The target is a fungal protein from Kickxellaceae, a member of the family of membrane-associated proteins in eicosanoid and glutathione metabolism. Its site is a largely hydrophobic helical surface, dotted with polar groups and flanked by loops.

Target sequence: MSIVIGTNYVWNIVAASVLNLQAASFVWCAIKQKKRLDLPHHASVGSRETEKLSDEDNEEFTRFQTVKDSYLEYLPIVQSSVLLGGLFFPKVSAYASLGYIVGRLLYSIGYIKSGPDGKKLGDALICPSIITLFGATFYGSIKALGFV

Starting minibinder, 94 residues: GKKLKKKIKKKKHKKKIKFLKKILKILEKIAAKITKLATKIIKKQGKKVEKSGDEDDLFLLIDLINLATAVIGHLQFEIGLLEIQIQNEQAQLN

Computed backbone of the complex, before any changes:
């Protein structure tokens, strides 16, 4: 019962890199969008500073902030699962990581353009990808400890 | 048979090492470009904070530094993992 890092683990490394860059790009986009609306950096959804915004501008602000916050909320757990799951099941975790990357892109673009109804296609990829990543990490861990 | 199998295995390891080194070079180039861009953005915002003294400008600077540190640090960690993987593959040629 040993963990061997094979050649396929490079794709888990690449996926982890892409995830971090993708998250950073959406954080940057949200910063730029806030500046376009002439809002101070400390402004948040529903704060006093947003009272000057039209309903349309406030909705756009809310969508960019929601996309960024959703991405950052899941990032640490997904990053951990990609790299740890890849130690046990590198191919499975790499494919699930790709699904998550594509799913997050679809979620983000869809949500920004169309609001909550626009995220459905992205969710269809994100949910199975997360289940696979967490499942591979959990199953690999209990197998390594000898419980199965 | 036995000598031929060994020669084929060594050839596979050499191809894998070549591929991994190519990916390493790509990651290193990306990390260098991100570091240069982040430094430029942080220096510009730092000058703005120095000029204005505004607390809101300082909070943005702090968030930019934290973002750059997280991105660059993670990329350097992943480059380190790939370097270890290449060393492990090279060790198997002996």
């Amino acid at each position: 019962m040993s963990i061997v890092i094979g050649t396929n683990y490079v794709w888990n490394i690449v996926a982890a890199s892409v995830l971090n860059l993708q998250a950073a790009s959406f954080v940057w986009c949200a910063i730029k969008q806030k500046k376009r609306l002439d809002l101070p950096h400390h402004a948040s959804v529903g704060s006093r500073e947003t009272e000057k915004l039209s309903d349309e501008d406030n909705e756009e602000f809310t969508r960019f902030q929601t996309v960024k916050d959703s991405y950052l909320e899941y990032l640490p757990i997904v990053q951990s699962s990609v790299l740890l799951g890849g130690l046990f099941f590198p191919k499975v975790s790499a494919y699930a990581s790709l699904g998550y990357i594509v799913g997050r892109l679809l979620y983000s673009i869809g949500y920004i353009k169309s609001g909550p109804d626009g995220k459905k296609l992205g969710d269809a990829l994100i949910c199975p990808s997360i289940i696979t990543l967490f499942g591979a990490t959990f199953y690999g861990s209990i197998k390594a400890l000898g419980f199965v | 048979g036995k000598k031929l199998k060994k020669k084929i295995k060594k050839k596979k390891h050499k191809k894998k090492i070549k591929f991994l080194k190519k990916i390493l070079k790509i990651l290193e180039k990306i990390a260098a470009k991100i570091t240069k861009l982040a430094t430029k953005i942080i220096k510009k915002q730092g000058k703005k904070v120095e000029k204005s003294g505004d607390e809101d400008d300082l909070f943005l600077l702090i968030d930019l530094i934290n973002l750059a540190t997280a991105v660059i640090g993670h990329l350097q960690f992943e480059i380190g993992l790939l370097e270890i993987q290449i060393q492990n593959e090279q060790a198997q040629l002996n």

Two binder helices meet the site, which stretches from target Ile5 to His42. Each candidate below makes one or two changes to the binder and is compared with the running best, initially the starting design. All structures and outcomes are predictions, with no binding experiments behind them.

## Candidate 1: V71K and E78I

Q: What do V71K and E78I, both on helix 2, do together?

A: Predicted binding is far weaker. Val71 originally grazes target Asn20, Leu21 and Ala24, while Glu78 hydrogen-bonds to target Ser17. Isoleucine's side chain cannot make that bond, but the variant has no reliable pose, so the cause stays open.

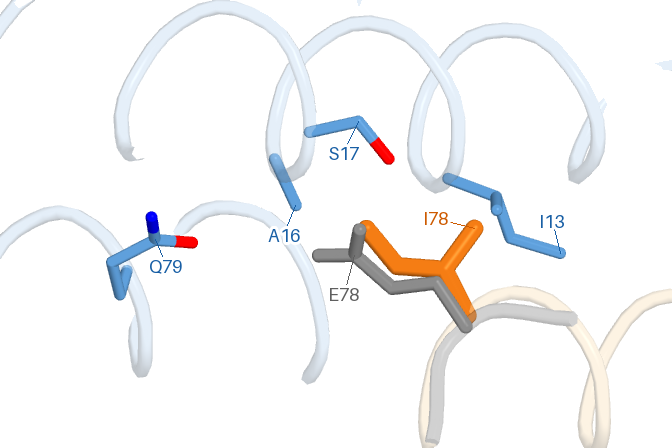
E78I overlaid on the earlier pose near target Ile13, Ala16 and Ser17, with the old side chain gray, the new orange and target residues blue. Dashes in these pictures mark polar contacts in a single prediction; some don't hold up in repeat predictions, and the text doesn't count them.

## Candidate 2: L60R and V71W

Q: How do L60R and V71W fare on helix 2?

A: Computed binding goes down sharply. Leu60, which rests against target Ile31 and His41, becomes charged, and Val71 becomes bulky. Either could disturb the fit, but the new contacts are too uncertain to tell.

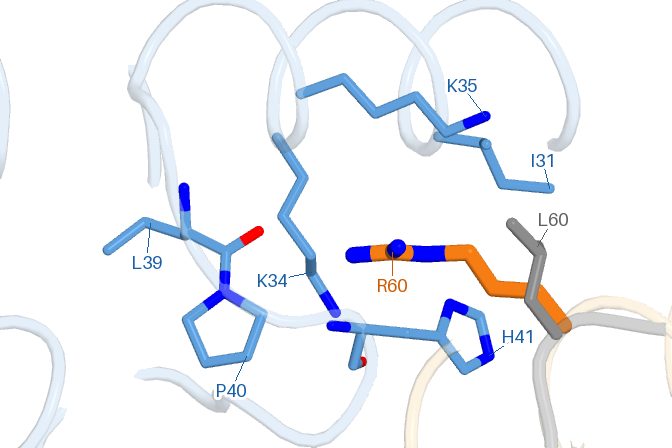
L60R overlaid on the earlier pose near target Ile31, Lys35 and His41.

## Candidate 3: E78H

Q: What happens with E78H alone?

A: It is predicted to be strongly deleterious. Glu78 lies against target Ile13 and Ala16 and hydrogen-bonds to Ser17's side chain and backbone. The histidine variant cannot be placed confidently, leaving the loss unexplained.

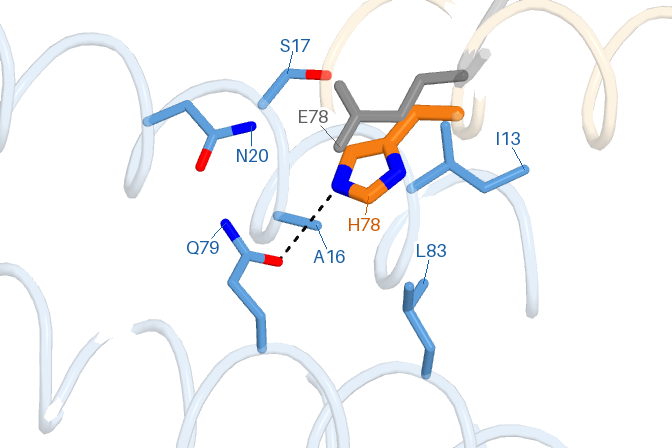
E78H beside target Ile13, Ala16 and Ser17.

## Candidate 4: Q85L

Q: What does Q85L do near the end of helix 2?

A: Predicted affinity is much higher, making this the running best. Gln85 touches target Ile5 and hydrogen-bonds to the backbone of Gly6 and Thr7. Leucine gives up those bonds and nestles among target Ile5, Tyr9 and Val10. Covering this hydrophobic patch probably outweighs bonds that water can also supply.

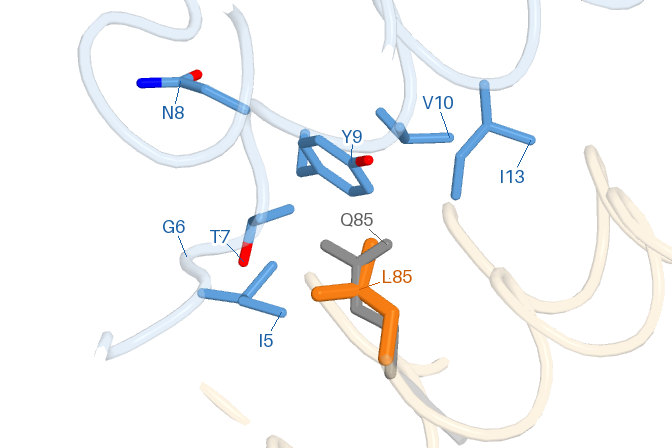
Q85L among target Ile5, Tyr9 and Val10.

## Candidate 5: V71W

Q: How does V71W behave by itself?

A: Predicted binding becomes much weaker. Tryptophan presses on target Asn20 and Ala24, which valine only brushes. Meanwhile, binder Leu64 loses target Trp28, and binder Leu67 loses target Ala24 and Val27. The large ring seems to prop the helices apart.

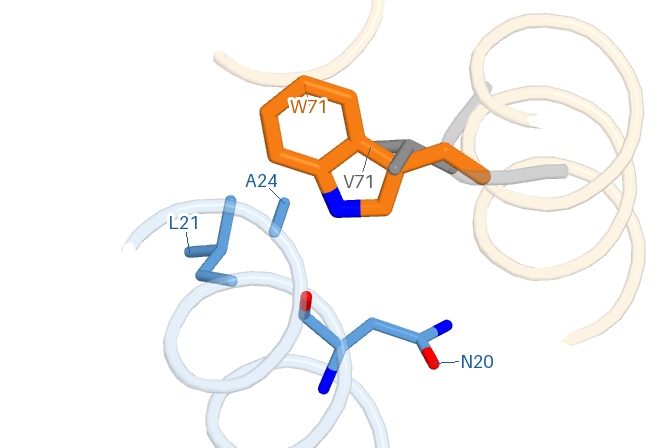
V71W facing target Asn20, Leu21 and Ala24.

## Candidate 6: D56N and L64F

Q: What follows from D56N and L64F on helix 2?

A: Computed binding goes down. Asp56 hydrogen-bonds to the backbone of target His41 and His42 and to the His42 side chain, whereas asparagine bonds only to the His41 backbone. Phe64 keeps leucine's contact with target Trp28, but binder Ile41 loses its own. Either change could be responsible.

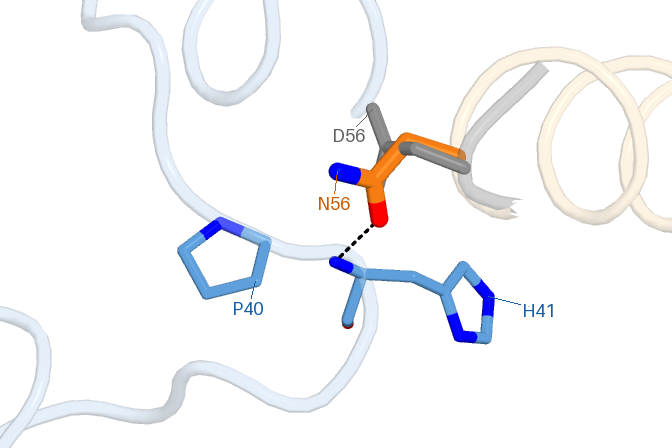
D56N near target Pro40 and His41, with the old binder overlaid on the new pose.

## Candidate 7: L27H

Q: What is the effect of L27H on helix 1?

A: It is predicted to be beneficial and joins Q85L in the running best. Leucine hardly reaches target Ile13 and Ser17, while histidine sits against Ser17 and hydrogen-bonds to it. A polar partner for that hydroxyl appears to outweigh lost contacts with target Leu21 and Ile31.

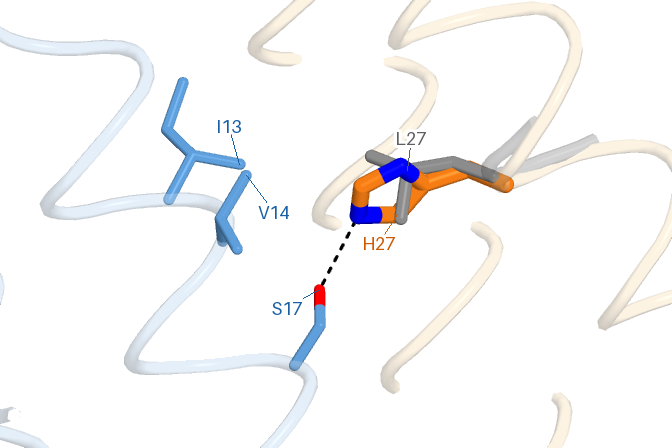
L27H beside target Ile13, Val14 and Ser17.

## Candidate 8: L81F

Q: How does helix 2 respond to L81F?

A: Predicted affinity is far lower. Leucine contacts target Ile13, and phenylalanine adds Ile5 and Tyr9. These gains do not explain the drop, though the ring might crowd the patch that binder Leu85 occupies.

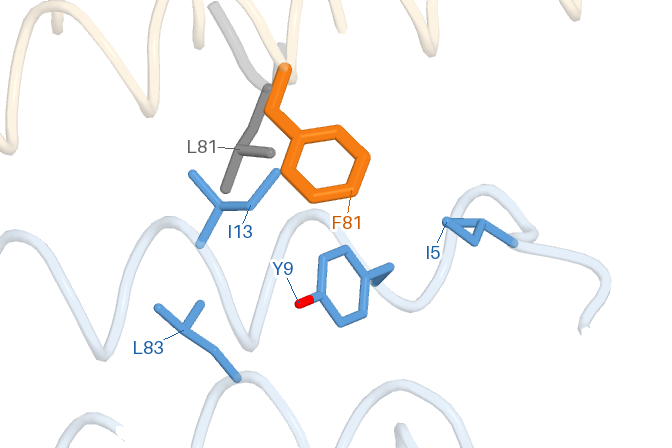
L81F near target Ile5, Tyr9 and Ile13.

## Candidate 9: V71I and E89D

Q: What about the chemically conservative pair V71I and E89D?

A: Together they weaken predicted binding. Ile71 leans more fully on target Ala24, and binder Leu67 loses target Val27. Further along helix 2, the shorter Asp89 misses glutamate's hydrogen bond to target Thr7. Added bulk, lost reach or both may matter.

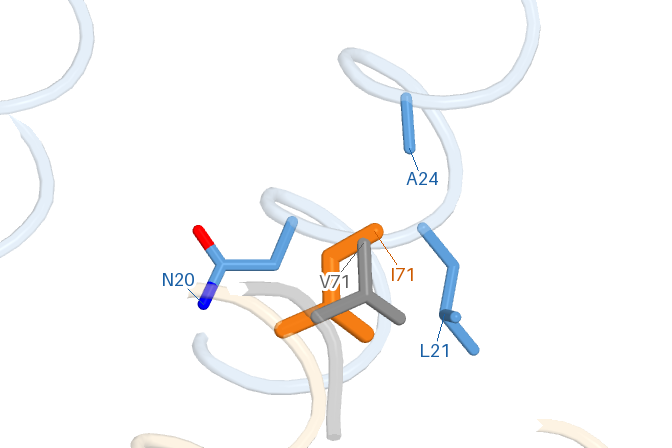
V71I facing target Asn20, Leu21 and Ala24.

## Candidate 10: I34Y

Q: What comes of I34Y on helix 1?

A: The change is predicted to be roughly neutral and is not kept. Isoleucine skims target Leu21, and tyrosine only skims Leu21 and Ala24, suggesting a peripheral position with room to spare.

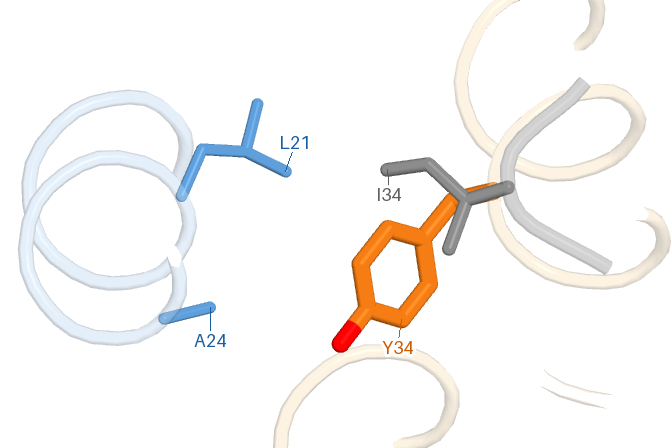
I34Y near target Leu21 and Ala24.

## Candidate 11: L20Q and L81V

Q: How do L20Q and L81V, one on each helix, fare?

A: Predicted affinity is lower. Leu20 covers target Thr7 and Val10, but polar glutamine retains only Val10. Val81 keeps target Ile13 and adds Tyr9. Poorer hydrophobic packing is plausible, though the changes cannot be separated.

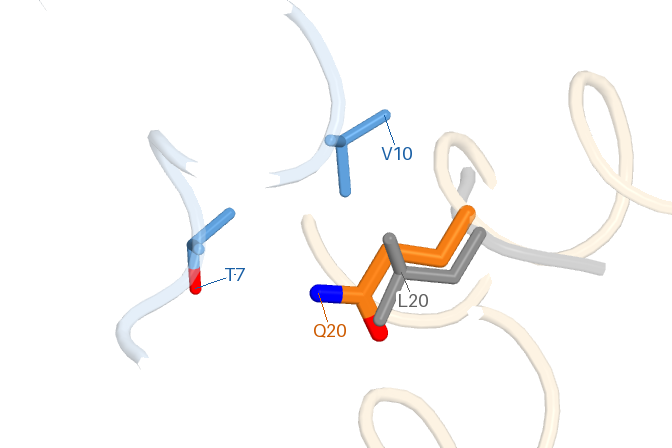
L20Q beside target Thr7 and Val10.

## Candidate 12: L60V and V71F

Q: What happens when L60V accompanies V71F?

A: Computed binding goes down steeply. Val60 preserves leucine's contact with target His41. Phe71 fills out against target Asn20, Leu21 and Ala24, while binder Ile41 and Leu64 both lose target Trp28. This resembles V71W and suggests crowding, although L60V may contribute.

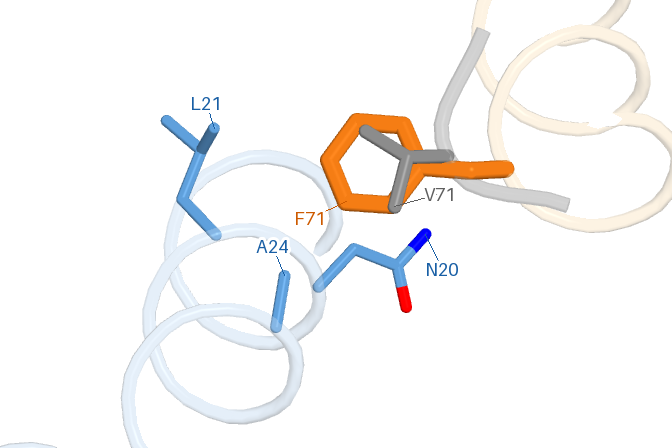
V71F facing target Asn20, Leu21 and Ala24.

## Candidate 13: V71K

Q: What does V71K do alone?

A: It is predicted to be strongly deleterious. Unlike valine, lysine hydrogen-bonds to target Asn20 and fits closely against Asn20 and Ala24, so the contacts alone do not explain the loss. Confining a long, charged side chain between helices may cost more than those bonds repay.

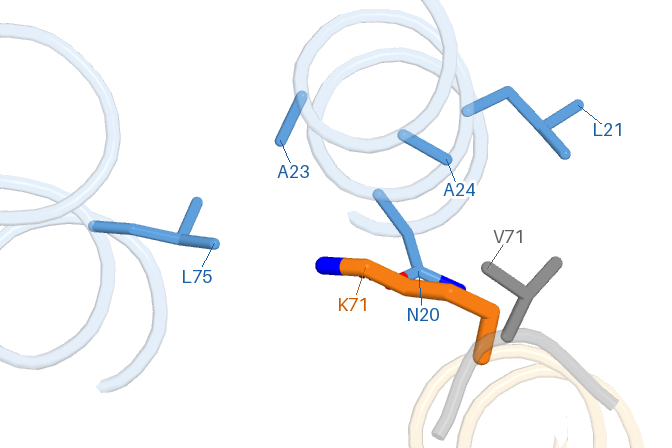
V71K near target Asn20, Leu21 and Ala24.

## Candidate 14: L81G

Q: What if L81G removes this side chain altogether?

A: Predicted binding is weaker. Leucine's contact with target Ile13 nearly vanishes, and glycine also tends to destabilize helices. Taken with L81F, this suggests that a medium-sized hydrophobic residue suits the position.

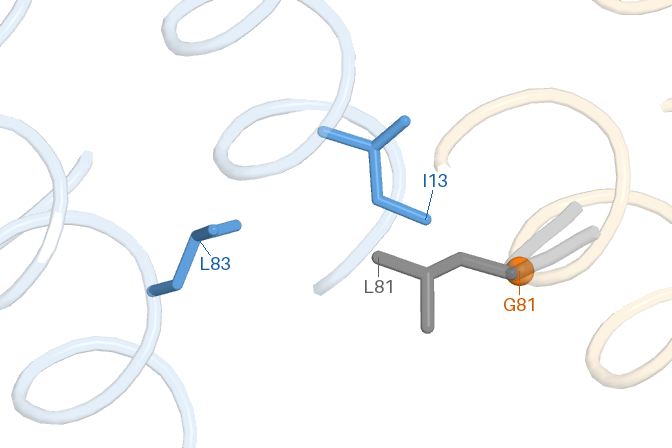
L81G near target Ile13 and Leu83.

## Candidate 15: I23W and L60T

Q: How does I23W on helix 1 combine with L60T on helix 2?

A: The pair lowers predicted affinity. Trp23 extends isoleucine's contact with target Val10 to Trp11 and Val14. However, Thr60 scarcely reaches target His41, and binder Asp56 loses its hydrogen bonds to that loop. The looser loop contact may outweigh the gains, though neither change is isolated.

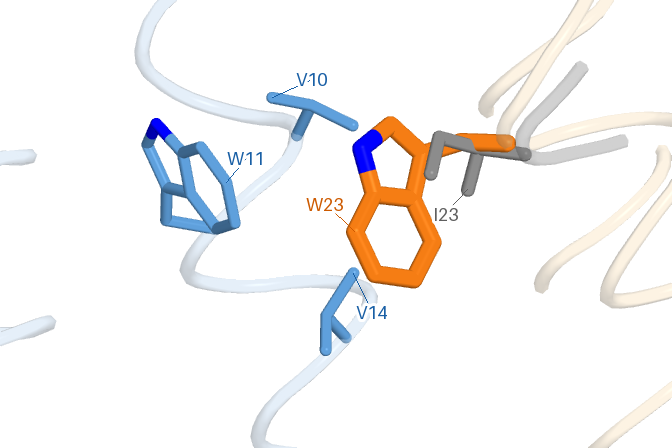
I23W beside target Val10, Trp11 and Val14.

## Candidate 16: K16N and E78H

Q: What results from K16N on helix 1 together with E78H?

A: Computed binding goes up, and both changes enter the running best. Asn16 keeps lysine's contact with target Thr7 and adds a hydrogen bond. Glu78 by now touches target Ile13 and Ser17 without hydrogen bonding, whereas His78 bonds to Ser17 and also reaches Ala16.

E78H alone is predicted to be strongly deleterious in the starting design, so its effect may depend on Leu85, His27 or Asn16. Neither new change can take sole credit.

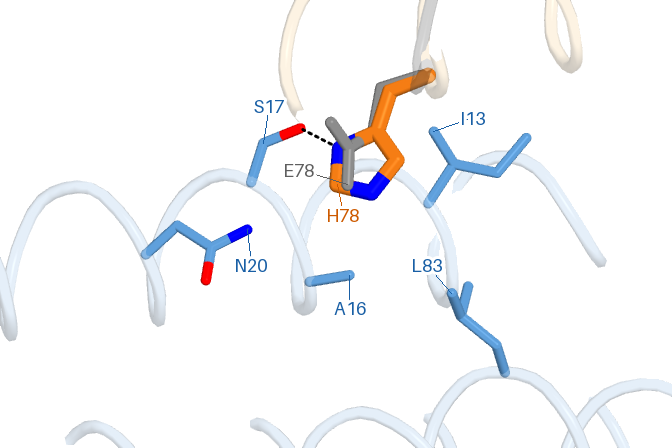
E78H among target Ile13, Ala16 and Ser17.

## The overall best

Candidate 16 ranks highest, carrying K16N, L27H, E78H and Q85L. Its interface is confidently modelled, and its predicted binding is far stronger than the starting design's.

Final sequence: GKKLKKKIKKKKHKKNIKFLKKILKIHEKIAAKITKLATKIIKKQGKKVEKSGDEDDLFLLIDLINLATAVIGHLQFHIGLLEILIQNEQAQLN

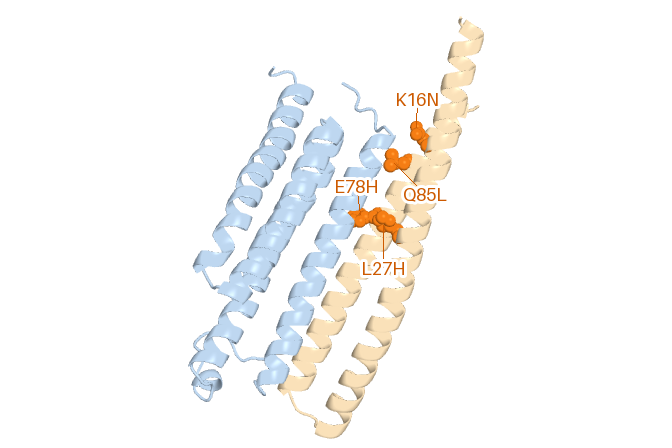
The final complex, with the target pale blue, the binder pale orange and side chains that differ from the start as orange spheres.

## What this target wants

The predictions favor medium-sized hydrophobic side chains at binder positions 81 and 85, against the patch of target Ile5, Tyr9, Val10 and Ile13. Binder Phe19, Leu20 and Ile23 cover target Val10 and Trp11, while binder Ile41, Leu60, Leu64 and Leu67 continue the packing from target Ala24 to Ile31.

Polar groups are favored where they find partners: binder His27 and His78 at target Ser17, binder Asn16 and Glu89 at target Thr7, and binder Asp56 and Asp63 at the target's His41–His42 loop. His78 is supported only alongside the other retained changes.

The predictions argue against phenylalanine or glycine at binder position 81, and against combinations that loosen the hold on that loop. Most consistently, they favor keeping the small valine at binder position 71, since every candidate with something larger there has weaker predicted binding, even when it adds local contacts.